# Fitting a three-helix minibinder to the chi subunit of DNA polymerase III

A protein surface that mixes greasy side chains, charges and exposed backbone poses a chemical problem: a binder must cover the hydrophobic parts while giving buried polar groups a partner. Here that surface belongs to the chi subunit of DNA polymerase III from Pseudomonadota, and the binder has 63 residues. All structures and binding effects below are model predictions, not experimental findings.

Target: MARVQFYHNAENPLALACELAARAYASGRRVAVRVPGPAAARELDQLLWSFEPLLFVPHVMADAPLAARTPVVIGDAARTTRWPHAELLFNLADDIPPDFERFRMLVEIVGQSEAMKIPARARWAHYKQRELPLQAFDAVRREAL

Starting binder: MLSKKERLKAYYAYFEEESNEKRVKKNKKQNKDYRKFKKELMESGLSFEEQKKKLAELMKKLQ

A model of the two together, with the target as the first chain:
């Protein structure tokens, strides 16, 4: 049964995704990062490279030949329907990820804009209705709600 | 009320639970071996794509 965690109120959702992916990588876990589109995927690709100059987090696009062997993979919601990983799925897109239950954990990352918050509330309600293990954190205060 | 340390531990707990020790050792070594070269590439004036390519070539060569 997949556990669901919301990290909401993020000042920069892509930067938070980098921080959390780096921690997961350091602990030996595989991460799939689902973003809303190809522009966000390119931005995240660059940010994972640059956000900590003395930290190397191996990452590729989900459709790359080495994806199954790479700790962090990035895919946009429209193109990536199947993932090589089954441990952590980070969702920065507005809709419920297809087949998210195959992952051990779904990590919802939500910014401060109403454009992100409104769809996120609908996803929260969906996960709650399904009685999935569900927990939320405030990304500014870095504490549980 | 939880202390700041306890709140941060809870905040990050799921990313540090069920650690795979074999992968942790492998990831530490990989980071140690390549992180400084990555930083030098970032400072080099090369494009992002060229930086990634050069690091990937070095990693393949030294495997």

Each trial makes replacements in the working design, the best binder so far, and is judged against it.

## Helix 1 and its neighbours

Are Y12→D and N27→V deleterious to predicted binding?

Result: Yes, strongly. Binder Y12 hydrogen-bonds to target E19 and R142 and lies against L20 and R23. The short aspartate reaches only target R23, and the new salt bridge probably cannot replace the ring. In helix 2, valine loses the asparagine's hydrogen bonds with target Y25.

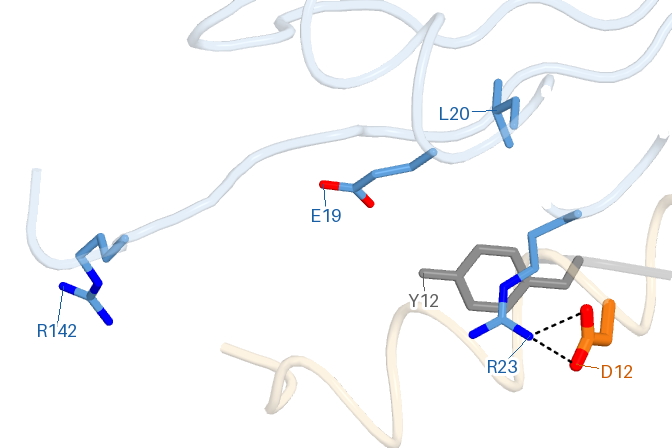
Y12→D beside target E19, L20, R23 and R142, with the old side chain gray, the new one orange and target residues blue. In every panel, a dashed line is a polar contact in that particular model; the text counts only contacts that most of the models share.

True or false: the Y12→K, N31→M variant is predicted to bind less tightly than the working design.

Result: True. Lysine makes no lasting contact where the tyrosine sat. Methionine in helix 2 gives up a hydrogen bond to the backbone of target F56 and settles against target Y25, A26 and L55, while the binder shifts position.

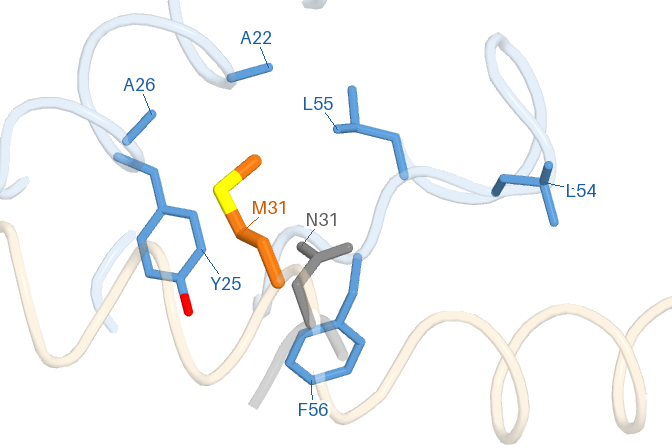
N31→M with target Y25, A26, L55 and F56.

How does predicted affinity change with R7→E and Y12→D?

Result: It falls sharply. Reversing the charge at binder position 7 removes a salt bridge to target E143, and the aspartate again trades the tyrosine's broad contact for one with target R23 alone.

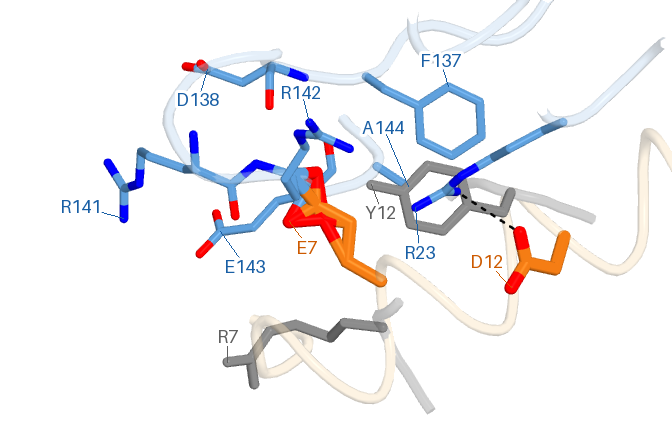
R7→E and Y12→D with target R23, R142 and E143.

Do E16→R and E18→Q make the modelled association less stable?

Result: Yes, much less. These helix 1 glutamates pair with target R23 and R104, respectively. Both salt bridges disappear, and the new arginine sits near target R104, where like charges may repel.

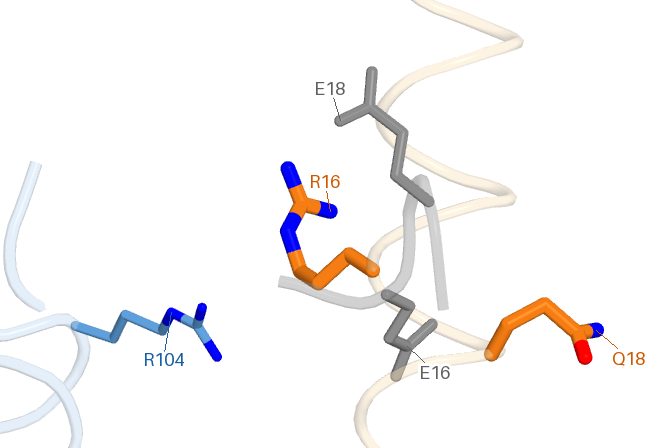
E16→R and E18→Q near target R104, with the old binder laid onto the new pose.

## Helix 2 and the target's loops

Is the R23→G, K38→V variant worth pursuing for binding?

Result: No, it is predicted to bind far worse, and no reliable bound structure emerges. Binder R23 had engaged target E87 and the backbone of G28, while binder K38 hydrogen-bonded to the backbone of target W49, E52 and L55. Neither glycine nor valine has a side chain that can supply those bonds.

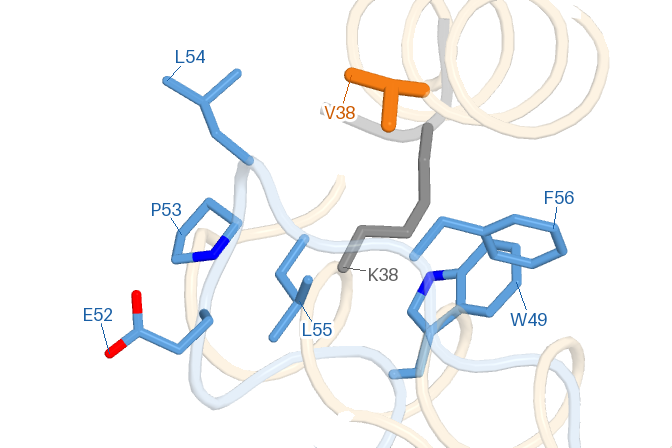
K38→V laid onto the earlier pose, with target W49, E52, P53 and L55.

What is the verdict on N27→V with M42→L: tighter, looser or the same?

Result: Much looser in the prediction, with the binder's placement uncertain. Binder N27 had hydrogen-bonded with target Y25, and binder M42 rested on target W49, S50 and P53. Branched side chains may fit these spots poorly, but without a trustworthy structure that remains a guess.

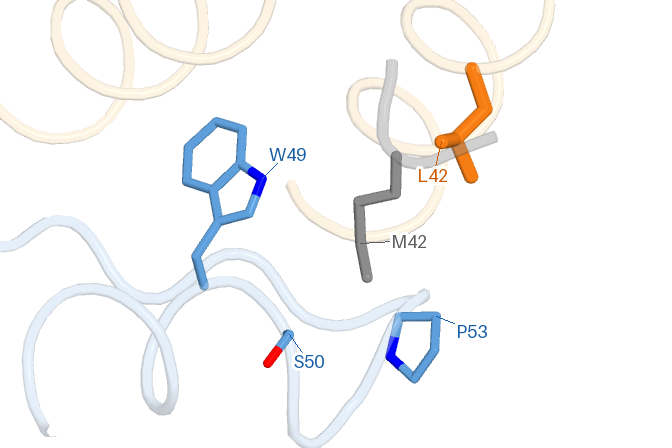
M42→L laid onto the earlier pose, with target W49, S50 and P53.

## Rings and polar contacts across the interface

Are Y14→W and F15→W deleterious to predicted binding?

Result: Yes. Binder F15, in helix 1, nestles among target Y7, L20, A24, L88, F90 and V107. Tryptophan loses that hydrophobic pocket and only grazes target R23, which suggests it is too large. At position 14, tryptophan keeps target M105 but loses R3, Q5 and R29.

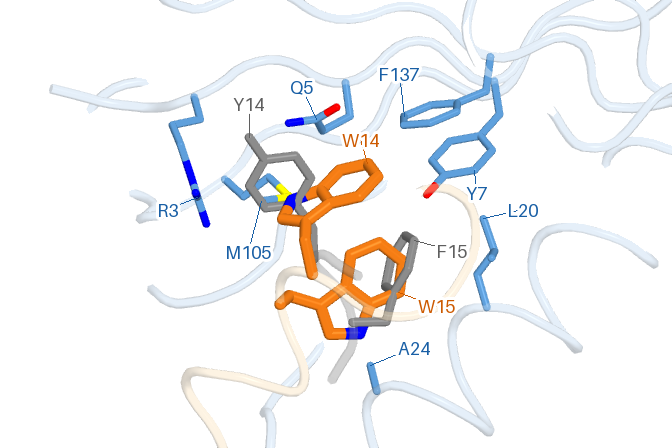
Y14→W and F15→W with target R3, Q5, Y7, L20, A24 and M105.

True or false: R7→H with Y12→H gives weaker predicted binding.

Result: True, and by a wide margin. The binder shifts, and its H7 lies against target Y7 and F137 instead of pairing with E143. Binder H12 touches only target R23, so a smaller ring does not appear to reproduce the tyrosine's reach.

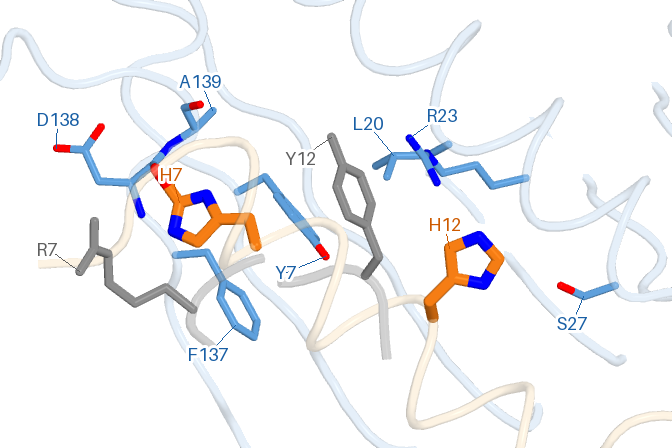
R7→H and Y12→H with target Y7, L20, R23 and F137.

What happens to predicted affinity with K38→R and Q51→F?

Result: It drops steeply, and the binder has no dependable placement. Arginine keeps the charge, but its broad, flat tip may not suit the target backbone groups around the lysine's compact amine. In helix 3, phenylalanine cannot make the glutamine's hydrogen bond to target W49.

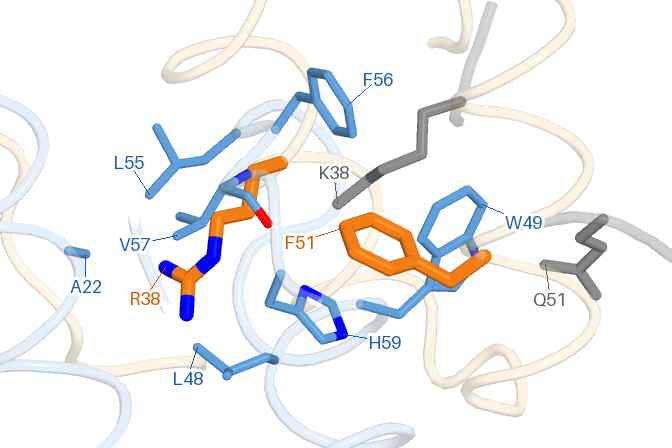
K38→R and Q51→F laid onto the earlier pose, with target W49, L55 and F56.

Do E18→W and N27→M destabilize the modelled complex?

Result: Yes, greatly. Tryptophan exchanges a salt bridge with target R104 for packing against target R29, L88 and R104. Methionine touches target Y25 and A26 but loses the hydrogen bonds with Y25, as does nearby binder Q30. The added hydrophobic contact apparently fails to pay for the polar losses.

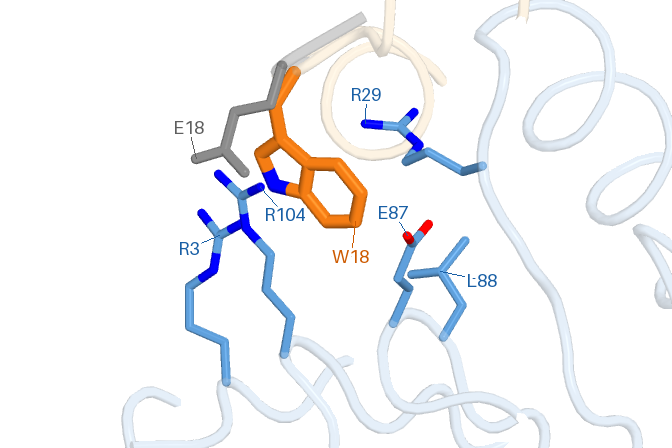
E18→W with target R29, L88 and R104.

Is the E16→Q, V24→I variant worth pursuing?

Result: No, its predicted binding is worse. Glutamine loses the salt bridge to target R23, while isoleucine in helix 2 touches target S27 just as valine did. The missing charge is the likelier cause, though neither replacement is tested alone.

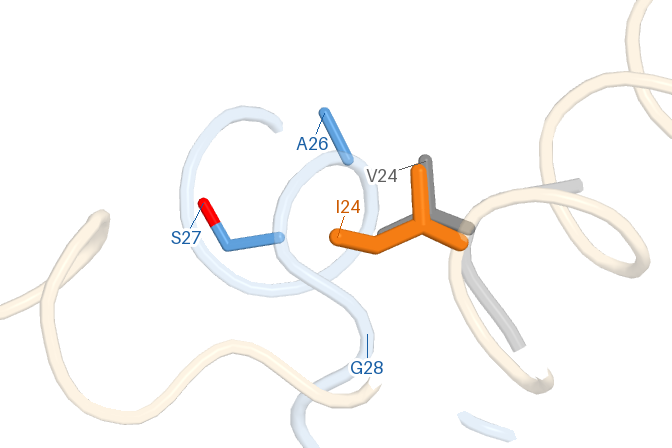
V24→I with target A26, S27 and G28.

## Helix 3 and the surface around target W49

Is binding predicted to be tighter, looser or the same with E18→T and F48→Y?

Result: Tighter, and this becomes the working design. Tyrosine preserves the helix 3 ring's packing against target D45, Q46 and W49, and adds hydrogen bonds to the side chain and backbone of D45. That plausibly explains the gain, although the replacements come together. Threonine only brushes target S27, so the salt bridge to target R104 seems dispensable.

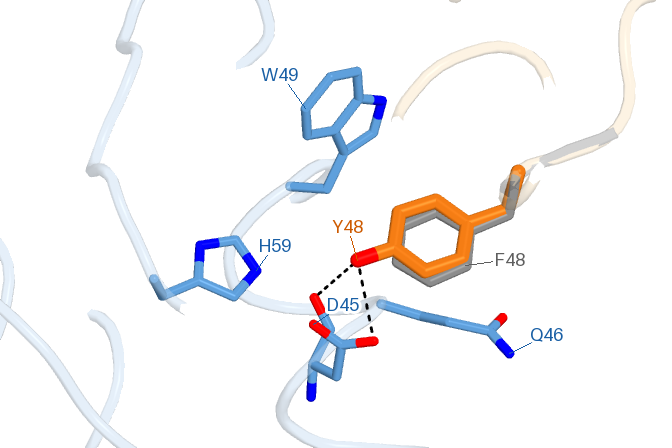
F48→Y with target D45, Q46, W49 and H59.

Are K38→M and L55→E deleterious to predicted binding?

Result: Yes, severely, and the model cannot place the binder with confidence. Methionine resembles lysine in shape but lacks the amine that bonds to the target backbone. Glutamate introduces a charge where binder L55 covered target W49 and F56. Either could be costly.

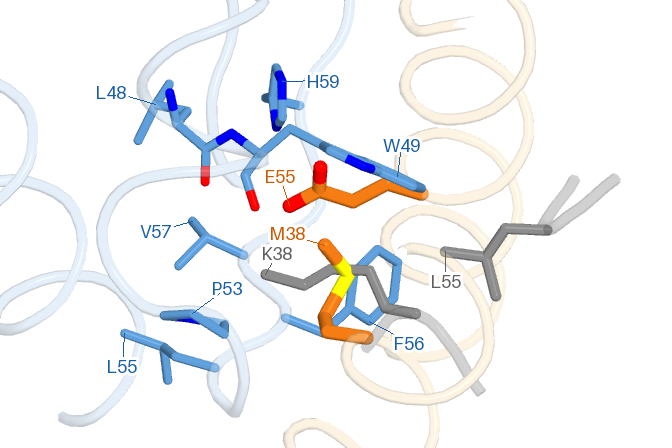
K38→M and L55→E laid onto the earlier pose, with target W49, P53, L55 and F56.

True or false: the A56→L, M59→F variant is expected to bind less tightly than the working design.

Result: False; it is predicted to bind more tightly, and both replacements are carried forward. Binder A56 made no stable contact, whereas leucine reaches target F56 and V60. Binder M59 touched only target F56, but phenylalanine spreads over target P58, L66, R69, T70 and P71. Together they likely bury more hydrophobic surface at the end of helix 3.

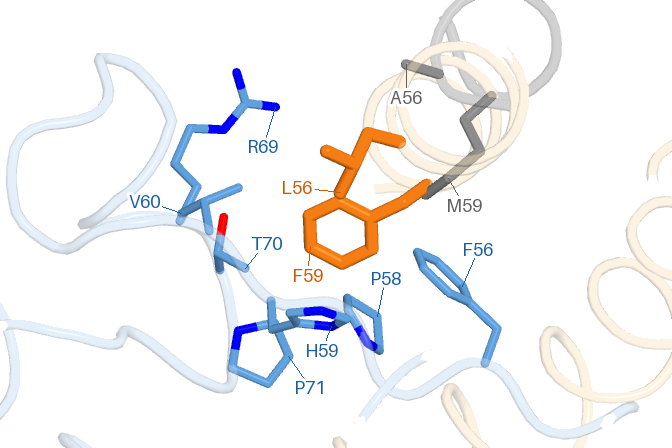
A56→L and M59→F with target F56, P58, V60, R69, T70 and P71, the old binder laid onto the new pose.

How does predicted affinity respond to N20→D and L55→M?

Result: It holds about steady, and the working design stays. Methionine covers target W49 and F56 as leucine did. In the loop after helix 1, aspartate loses a backbone hydrogen bond to target S27, with little apparent net cost.

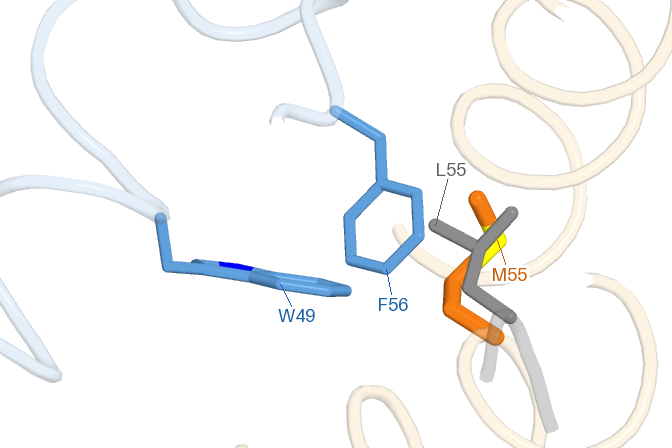
L55→M with target W49 and F56.

Do A13→G and L55→M make the modelled association less stable?

Result: No, stability is about the same, and neither is kept. Position 13 in helix 1 has no persistent target contact with either residue. Methionine again covers target W49 and F56, suggesting that position 55 accepts another hydrophobic side chain of similar size.

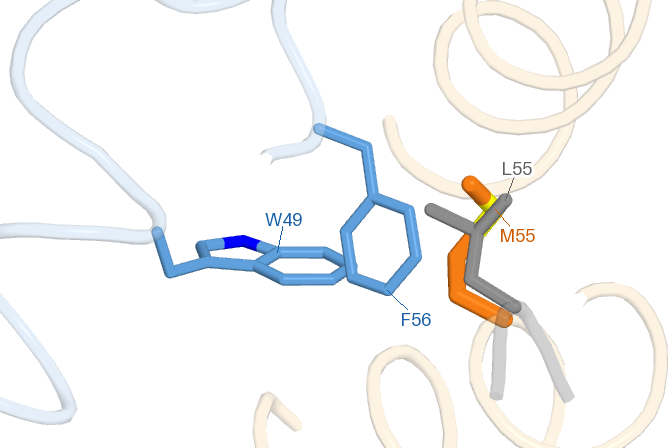
L55→M again, between target W49 and F56.

Is the K38→R, K52→H variant worth pursuing for binding?

Result: No, it is predicted to bind much worse. Arginine keeps hydrogen bonds to the backbone of target W49 and P53 but loses the one to target L55. Histidine in helix 3 forfeits the lysine's salt bridge to target D45 and its hydrogen bonds to target H59. Binder Y48 also loses its bonds to D45, so the damage seems to spread.

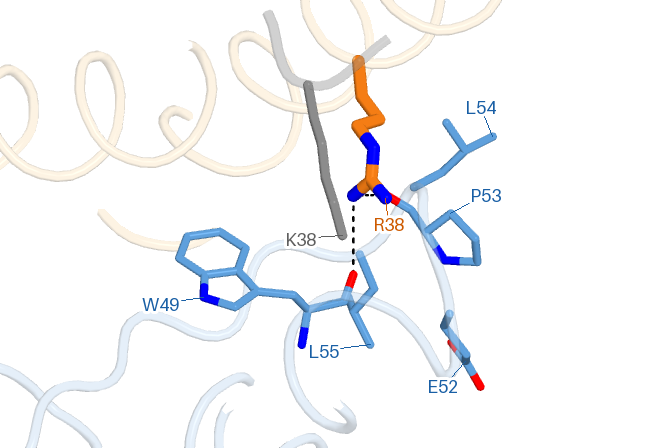
K38→R with target W49, E52, P53, L54 and L55.

What is the predicted verdict on L55→A with F59→Y: tighter, looser or the same?

Result: Far looser. Alanine still touches target W49 but no longer reaches F56. Tyrosine hydrogen-bonds to the backbone of target R69 and lies on F56 and P58, yet leaves L66, T70 and P71. The new bond probably cannot offset the lost packing.

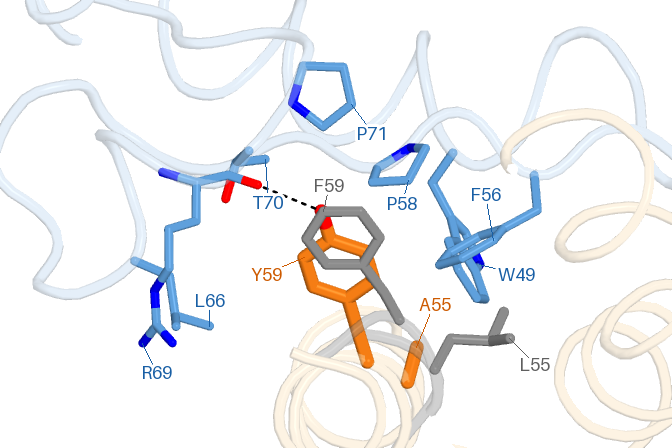
L55→A and F59→Y with target W49, F56, P58, L66, R69, T70 and P71.

## What the target wants

The best design carries E18→T, F48→Y, A56→L and M59→F. It is predicted to bind far better than the starting binder, with a confidently modelled interface.

Final binder: MLSKKERLKAYYAYFEETSNEKRVKKNKKQNKDYRKFKKELMESGLSYEEQKKKLLELFKKLQ

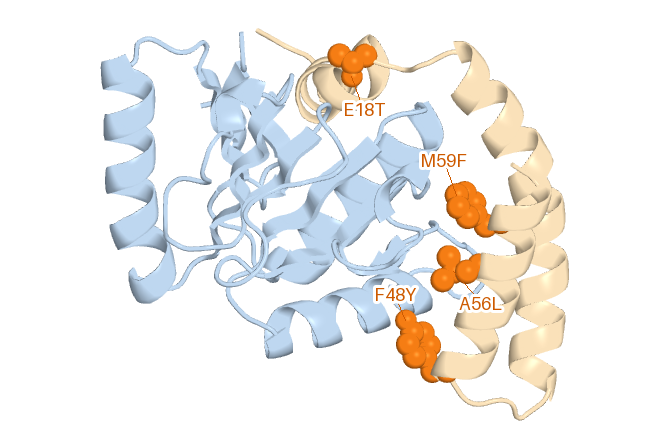
The final complex, with the target pale blue, the binder pale orange and side chains that differ from the start as orange spheres.

Because replacements come in pairs, preferences at single positions are inferences. In binder helix 1, the predictions favor phenylalanine at 15 for the hydrophobic pocket and tyrosine at 12 to span target E19 and R142. They also favor keeping binder R7, Y14 and E16.

In helix 2, they favor hydrogen-bond donors facing the target backbone: arginine at 23, asparagine at 27 and especially lysine at 38, where every variant tried fares far worse.

In helix 3, they favor Y48 and K52 beside target D45, leucine or methionine at 55 over target W49 and F56, and leucine at 56 with phenylalanine at 59 to extend the hydrophobic contact.

The changes to avoid, by these predictions, are enlarging the ring at binder position 15, shrinking or charging position 55, and trading well-placed hydrogen bonds for bulk alone.